# Shaping a nanobody against ribosome-binding factor A

A phenylalanine on a helix near the C-terminus is the landmark of this site on bacterial ribosome-binding factor A. Around it lie a β-strand edge, a loop and a second helix.

Target sequence: MTSRRPHRIGEQIQKEISSLLTRGVKDPRIGFVTITGVDMTPDLHLAKVYYTVLGDETSRRDTEKGLKKAVPFLRHELGRRIRLRYTPDLMFVFDSTLDFGERIDNLLKQAAATRSEDDPEASPTD

Starting nanobody: QVQLQESGGGLVQAGGSLRLSCAASGSIYILNIMGWYRQAPGKLRELVAAIFLTGKTLYADSVKGRFTISRDNAKNTVYLQMNSLKAEDTAVYYCNAITFFNRKESDYWGQGTQVTVSS

All structures and outcomes here come from computation, not experiment. Numbering runs sequentially along each chain, without an antibody scheme, and residues belong to the binder unless marked as the target's. Each candidate is compared with the template, the best design up to that point.

## 1. F52→V + L58→Y + E105→W

If these edits are made, binding is likely to be poorer. In the template, F52 rests on target F32 and I104, L58 lies against target L107 and L108, and E105 forms a salt bridge with target R103. The candidate has no reliable pose, so its contacts cannot show which edit is responsible. The starting design remains the template.

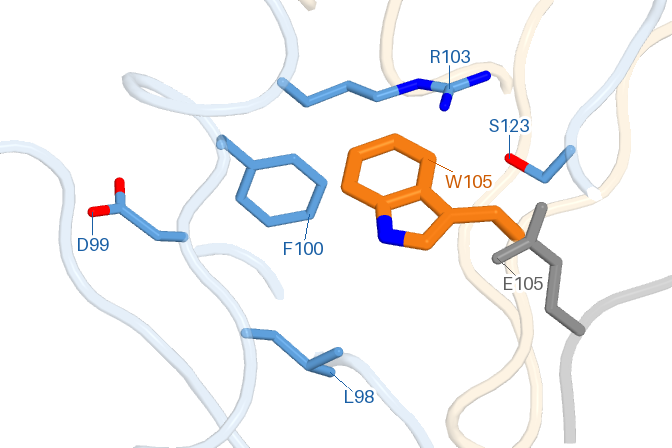
E105→W near target D99, F100 and R103, with the old side chain gray, the new one orange and target residues blue. Only one of the repeated predictions is pictured each time, with dashes for its possible hydrogen bonds; some don't hold up in repeat predictions, and the text doesn't count them.

## 2. R103→W

Once R103→W is made, the binder is predicted to grip the target far more tightly. This CDR3 arginine pairs backbones with target T36, touches target Y50 and forms a salt bridge with target D95. Tryptophan keeps the first two contacts, hydrogen-bonds to target D95 and spreads over target T36 through D39. The broad ring probably covers the strand better, though the pose also shifts, letting N32 bond to the target I35 backbone and Y37 to target R103. The edit enters the template.

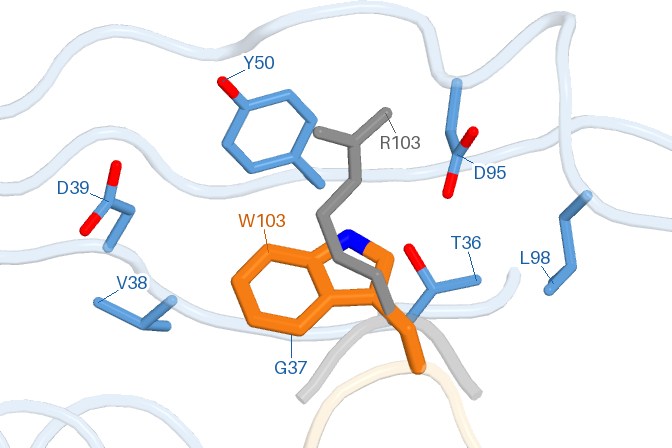
R103→W beside target T36 through D39, Y50 and D95.

## 3. W103→E

With W103→E, the modelled binder appears to bind much less tightly. No dependable pose emerges. Glutamate gives up the ring's coverage and would bring negative charge near target D39 and D95, a plausible reason why it fares badly where arginine and tryptophan both fit. W103 stays.

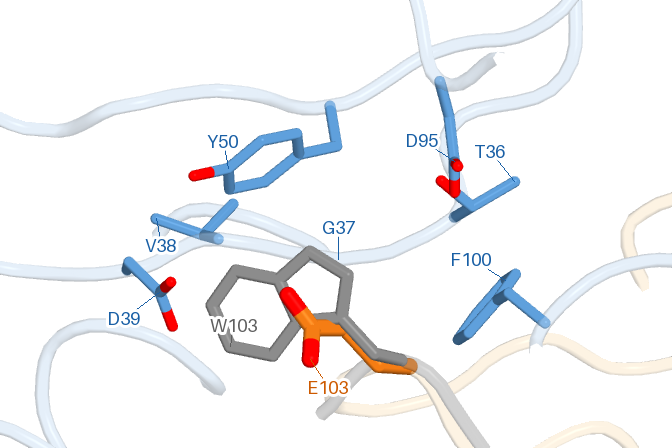
W103→E with target T36, D39, Y50 and D95.

## 4. Y29→V + F52→L + F101→A

I'd call this trio a heavy loser for predicted binding. Y29 leans on target K15, whereas valine finds no lasting contact. F101 covers target E11 and Q14, while alanine only grazes the surface. In a shifted pose, L52 leaves target F32 and L54 for target I104. Shrinking three aromatics probably removes too much packing, and the template is unchanged.

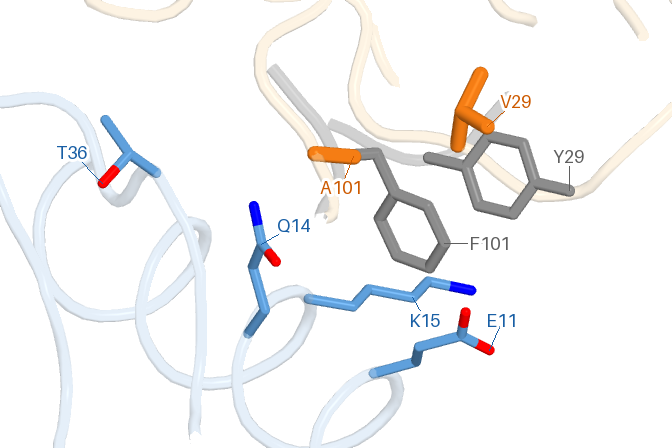
F101→A and Y29→V near target E11, Q14 and K15.

## 5. L53→Y

If L53→Y is made, binding is likely to be much poorer. This CDR2 leucine nestles against target S18 and L21. Tyrosine keeps the backbone bond to target T22 and adds a bond to the target V33 backbone, but loses target L21. The N32 and Y37 hydrogen bonds also disappear. The ring may be too bulky for this spot between helix and strand, and L53 is retained.

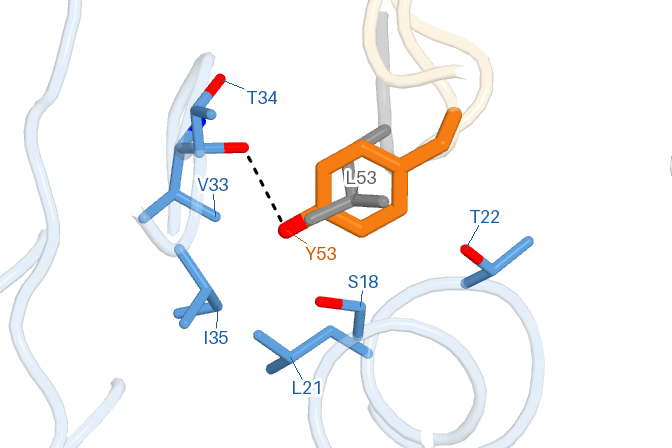
L53→Y among target S18, L21, T22 and V33.

## 6. N32→D + T54→L + W103→R

Once these edits are made, the binder is expected to hold the target more loosely. D32 still touches target T34 but lacks asparagine's bond to the target I35 backbone. L54 reaches target T22, giving up threonine's bond to the target G31 backbone. R103 recovers the salt bridge with target D95 but covers less of the strand. Any of these losses could contribute, and none of the edits is kept.

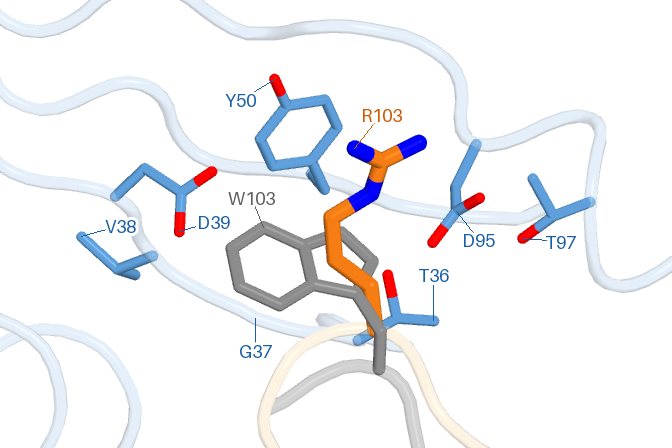
W103→R beside target T36, Y50 and D95.

## 7. N102→D

With N102→D, the binder appears to bind less tightly in the model. Asparagine hydrogen-bonds to target E11, while aspartate places a like charge beside it. New bonds to target H7 and Q14 apparently do not offset the repulsion, and Y37 also loses its bond to target R103. The template keeps N102.

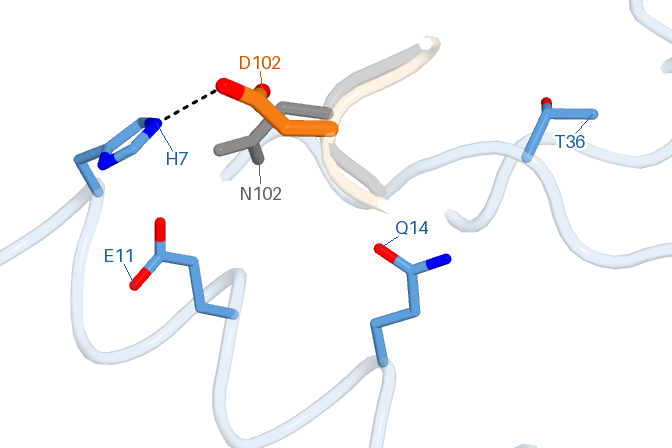
N102→D near target H7, E11 and Q14.

## 8. I30→R + F52→L + K56→L

I'd call this combination a large predicted loss. I30 lies along target Q14, K15 and S18, but arginine only brushes the helix. L52 again trades target F32 and L54 for target I104, and L56 loses lysine's contact with target G31 and F32. The pose shifts, and weaker contact with both helix and loop is a likely cause. The template stands.

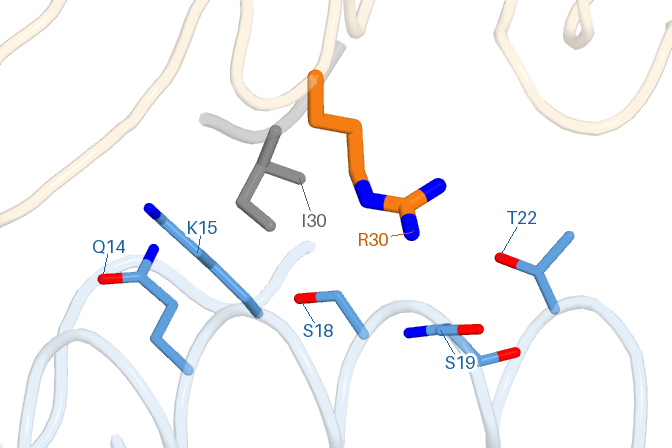
I30→R along target Q14, K15, S18 and T22.

## 9. I33→T + F100→Y + F101→W

If these edits are made, binding is likely to be far poorer. In the template, I33 touches target L107, F101 covers target E11 and Q14, and F100 sits among target T34, T36, L98 and F100. That enclosed spot may have no room for a hydroxyl, but without a trustworthy pose this is conjecture. The candidate is dropped.

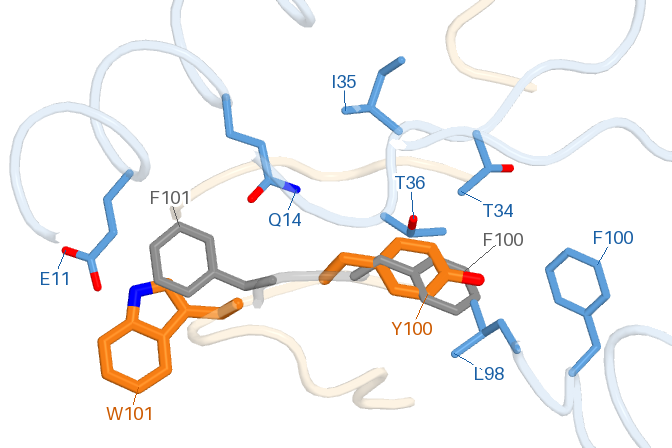
F100→Y and F101→W, laid onto the template's pose, near target E11, Q14, T34, T36 and F100.

## 10. F52→W + K56→G + W103→R

Once these edits are made, the binder is predicted to grip more tightly. W52 keeps phenylalanine's packing on target F32 and L54 and adds a bond to the target F32 backbone. G56 replaces lysine's packing with a backbone-to-backbone bond to target G31. As the pose shifts, T54 gains bonds to the backbone of target I30 and V33. R103 covers less than tryptophan but engages target D95 and T97.

Since tryptophan beats arginine in the lone swap at 103, the gain plausibly comes from CDR2 settling onto the loop, though no edit is isolated. All three carry forward.

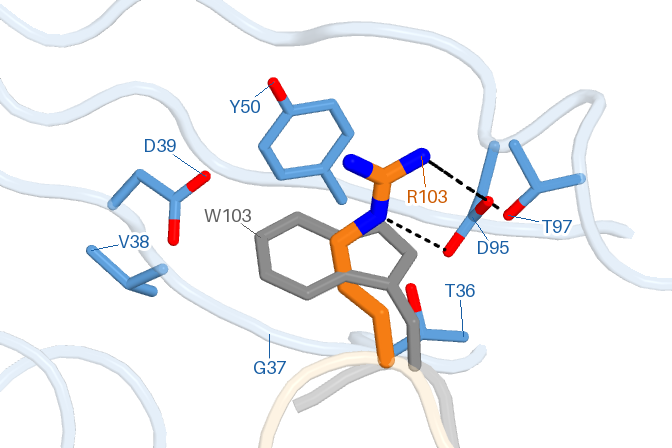
W103→R with target T36, Y50, D95 and T97.

## 11. I33→Q + T54→N + F100→R

With these edits, computed binding appears far weaker. The candidate has no credible pose. I33 makes only faint contact in the template, but T54 bonds to the backbone of target I30, G31 and V33, and F100 fills a largely nonpolar spot that should suit a charge poorly. Two anchors may be disturbed at once, so the template holds.

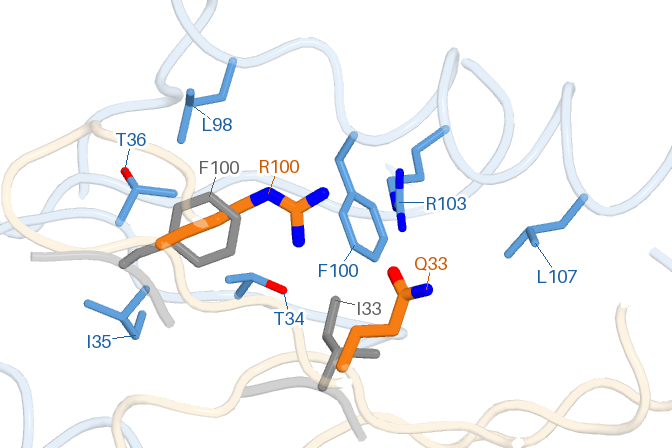
F100→R and I33→Q near target T34, T36, F100 and L107.

## 12. I30→Q + G56→V + E105→D

I'd call this set a big loser for modelled binding. Q30 exchanges isoleucine's packing on target Q14 and K15 for a bond to target S18. V56 touches target G31 and F32 but loses glycine's backbone bond, and T54 loses its bond to target I30. D105 preserves the salt bridge with target R103 yet sits close to the like charge of target D99. Both a loosened CDR2 and repulsion could matter. Nothing carries forward.

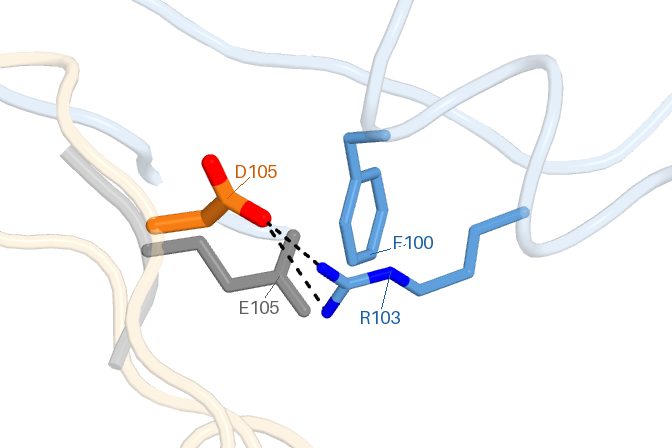
E105→D beside target F100 and R103.

## 13. Y29→M + N32→Y + W52→I

If these edits are made, binding is likely to be much poorer. In the template, Y29 packs along target E11, Q14 and K15 and hydrogen-bonds to the first two, N32 touches target T34, and W52 holds target F32. Methionine and isoleucine cannot supply those side-chain bonds, but the pose is too uncertain to confirm a cause. The template is unchanged.

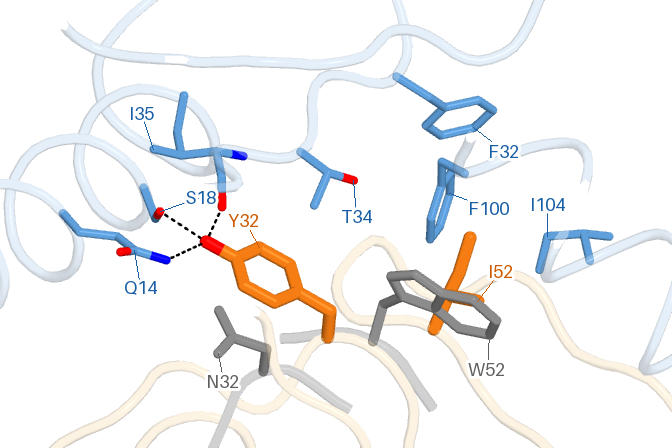
W52→I and N32→Y near target F32, T34 and I104.

## 14. N32→D + F101→L + E105→Y

Once these edits are made, the binder is expected to hold the target more firmly. D32 and L101 keep their predecessors' contacts with target T34 and E11, respectively. Y105 gives up a salt bridge to lie against target D99, F100 and R103, while D107 still pairs with that target arginine. L47 and W52 also gain packing on the same helix. The tyrosine is the most visible change, but the credit belongs to the group, which enters the template.

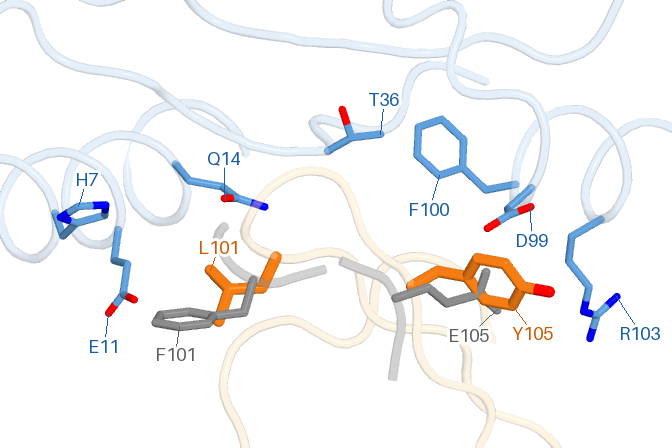
E105→Y and F101→L with target E11, D99, F100 and R103.

## 15. I33→A + L53→R + K104→R

With these edits, the binder appears to bind far less tightly in the model. Positions 33 and 104 have little contact before or after. R53 leaves leucine's place on target S18 to pack against and bond with target T22. W52 loses its bond to the target F32 backbone, and L58 slips off target L107. A disturbed CDR2 would fit the earlier result with tyrosine at 53. The candidate is set aside.

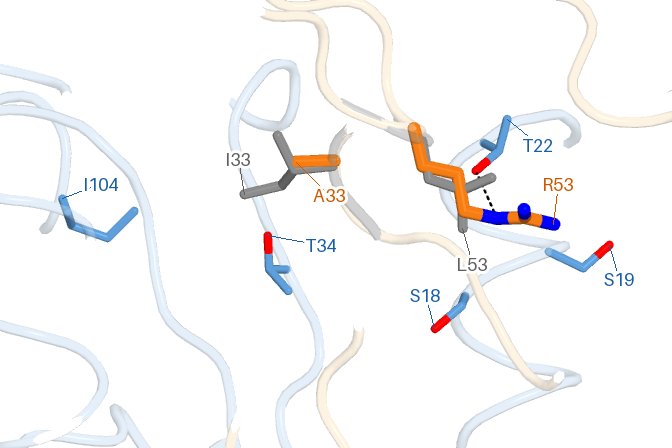
L53→R and I33→A near target S18, T22 and T34.

## 16. L58→P + Y59→N + R103→I

I'd call these edits a large loss in predicted affinity. P58 gives up leucine's contact with target L107 and L108, touching target A111 and R115 instead, and N59 loses tyrosine's faint touch on target A111. I103 keeps the backbone pairing with target T36 but cannot bond to target D95. W52 also comes away from target F32. The damage seems spread across the interface, and the template stays.

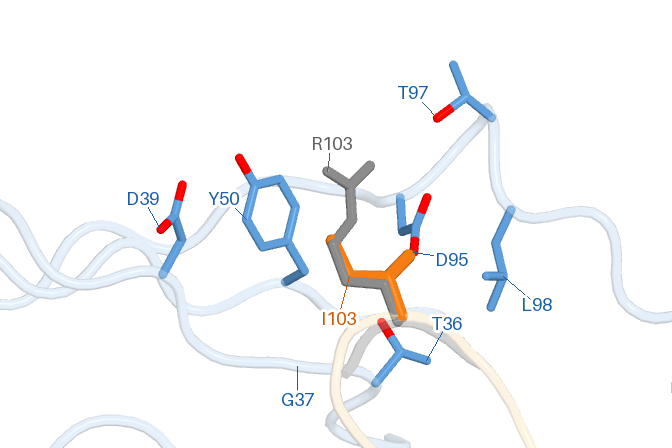
R103→I beside target T36, Y50, D95 and L98.

## What this target wants

The best design is candidate 14, which differs from the start by N32→D + F52→W + K56→G + F101→L + E105→Y. It has a confidently modelled interface and is predicted to bind far better than the start.

Final sequence: QVQLQESGGGLVQAGGSLRLSCAASGSIYILDIMGWYRQAPGKLRELVAAIWLTGGTLYADSVKGRFTISRDNAKNTVYLQMNSLKAEDTAVYYCNAITFLNRKYSDYWGQGTQVTVSS

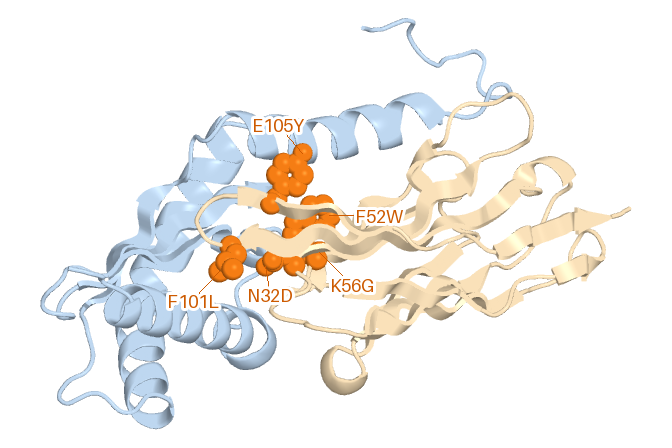
The final complex, with the target pale blue, the binder pale orange and side chains that differ from the start as orange spheres.

The predictions favor a CDR2 fitted closely to the backbone of target I30 through V33, with tryptophan at 52, threonine at 54 and glycine at 56, alongside leucine at 53. In CDR3, they favor phenylalanine at 100 and tyrosine at 105 around target F100. Position 103 pairs backbones with target T36 and suits a large side chain able to bond to target D95. Arginine serves, while tryptophan wins the direct comparison but is untested with the final CDR2.

On the helices, the favored design keeps Y29 and I30 against target Q14 and K15, leucines at 47 and 58 on target L107 and A111, and D107 paired with target R103.

The clearest things to avoid are acids at 102 and 103, which face acidic target residues, and tyrosine at 53. Smaller aliphatic residues at 52 and replacements for F100 also accompany weaker predicted binding, though only ever in combination with other edits.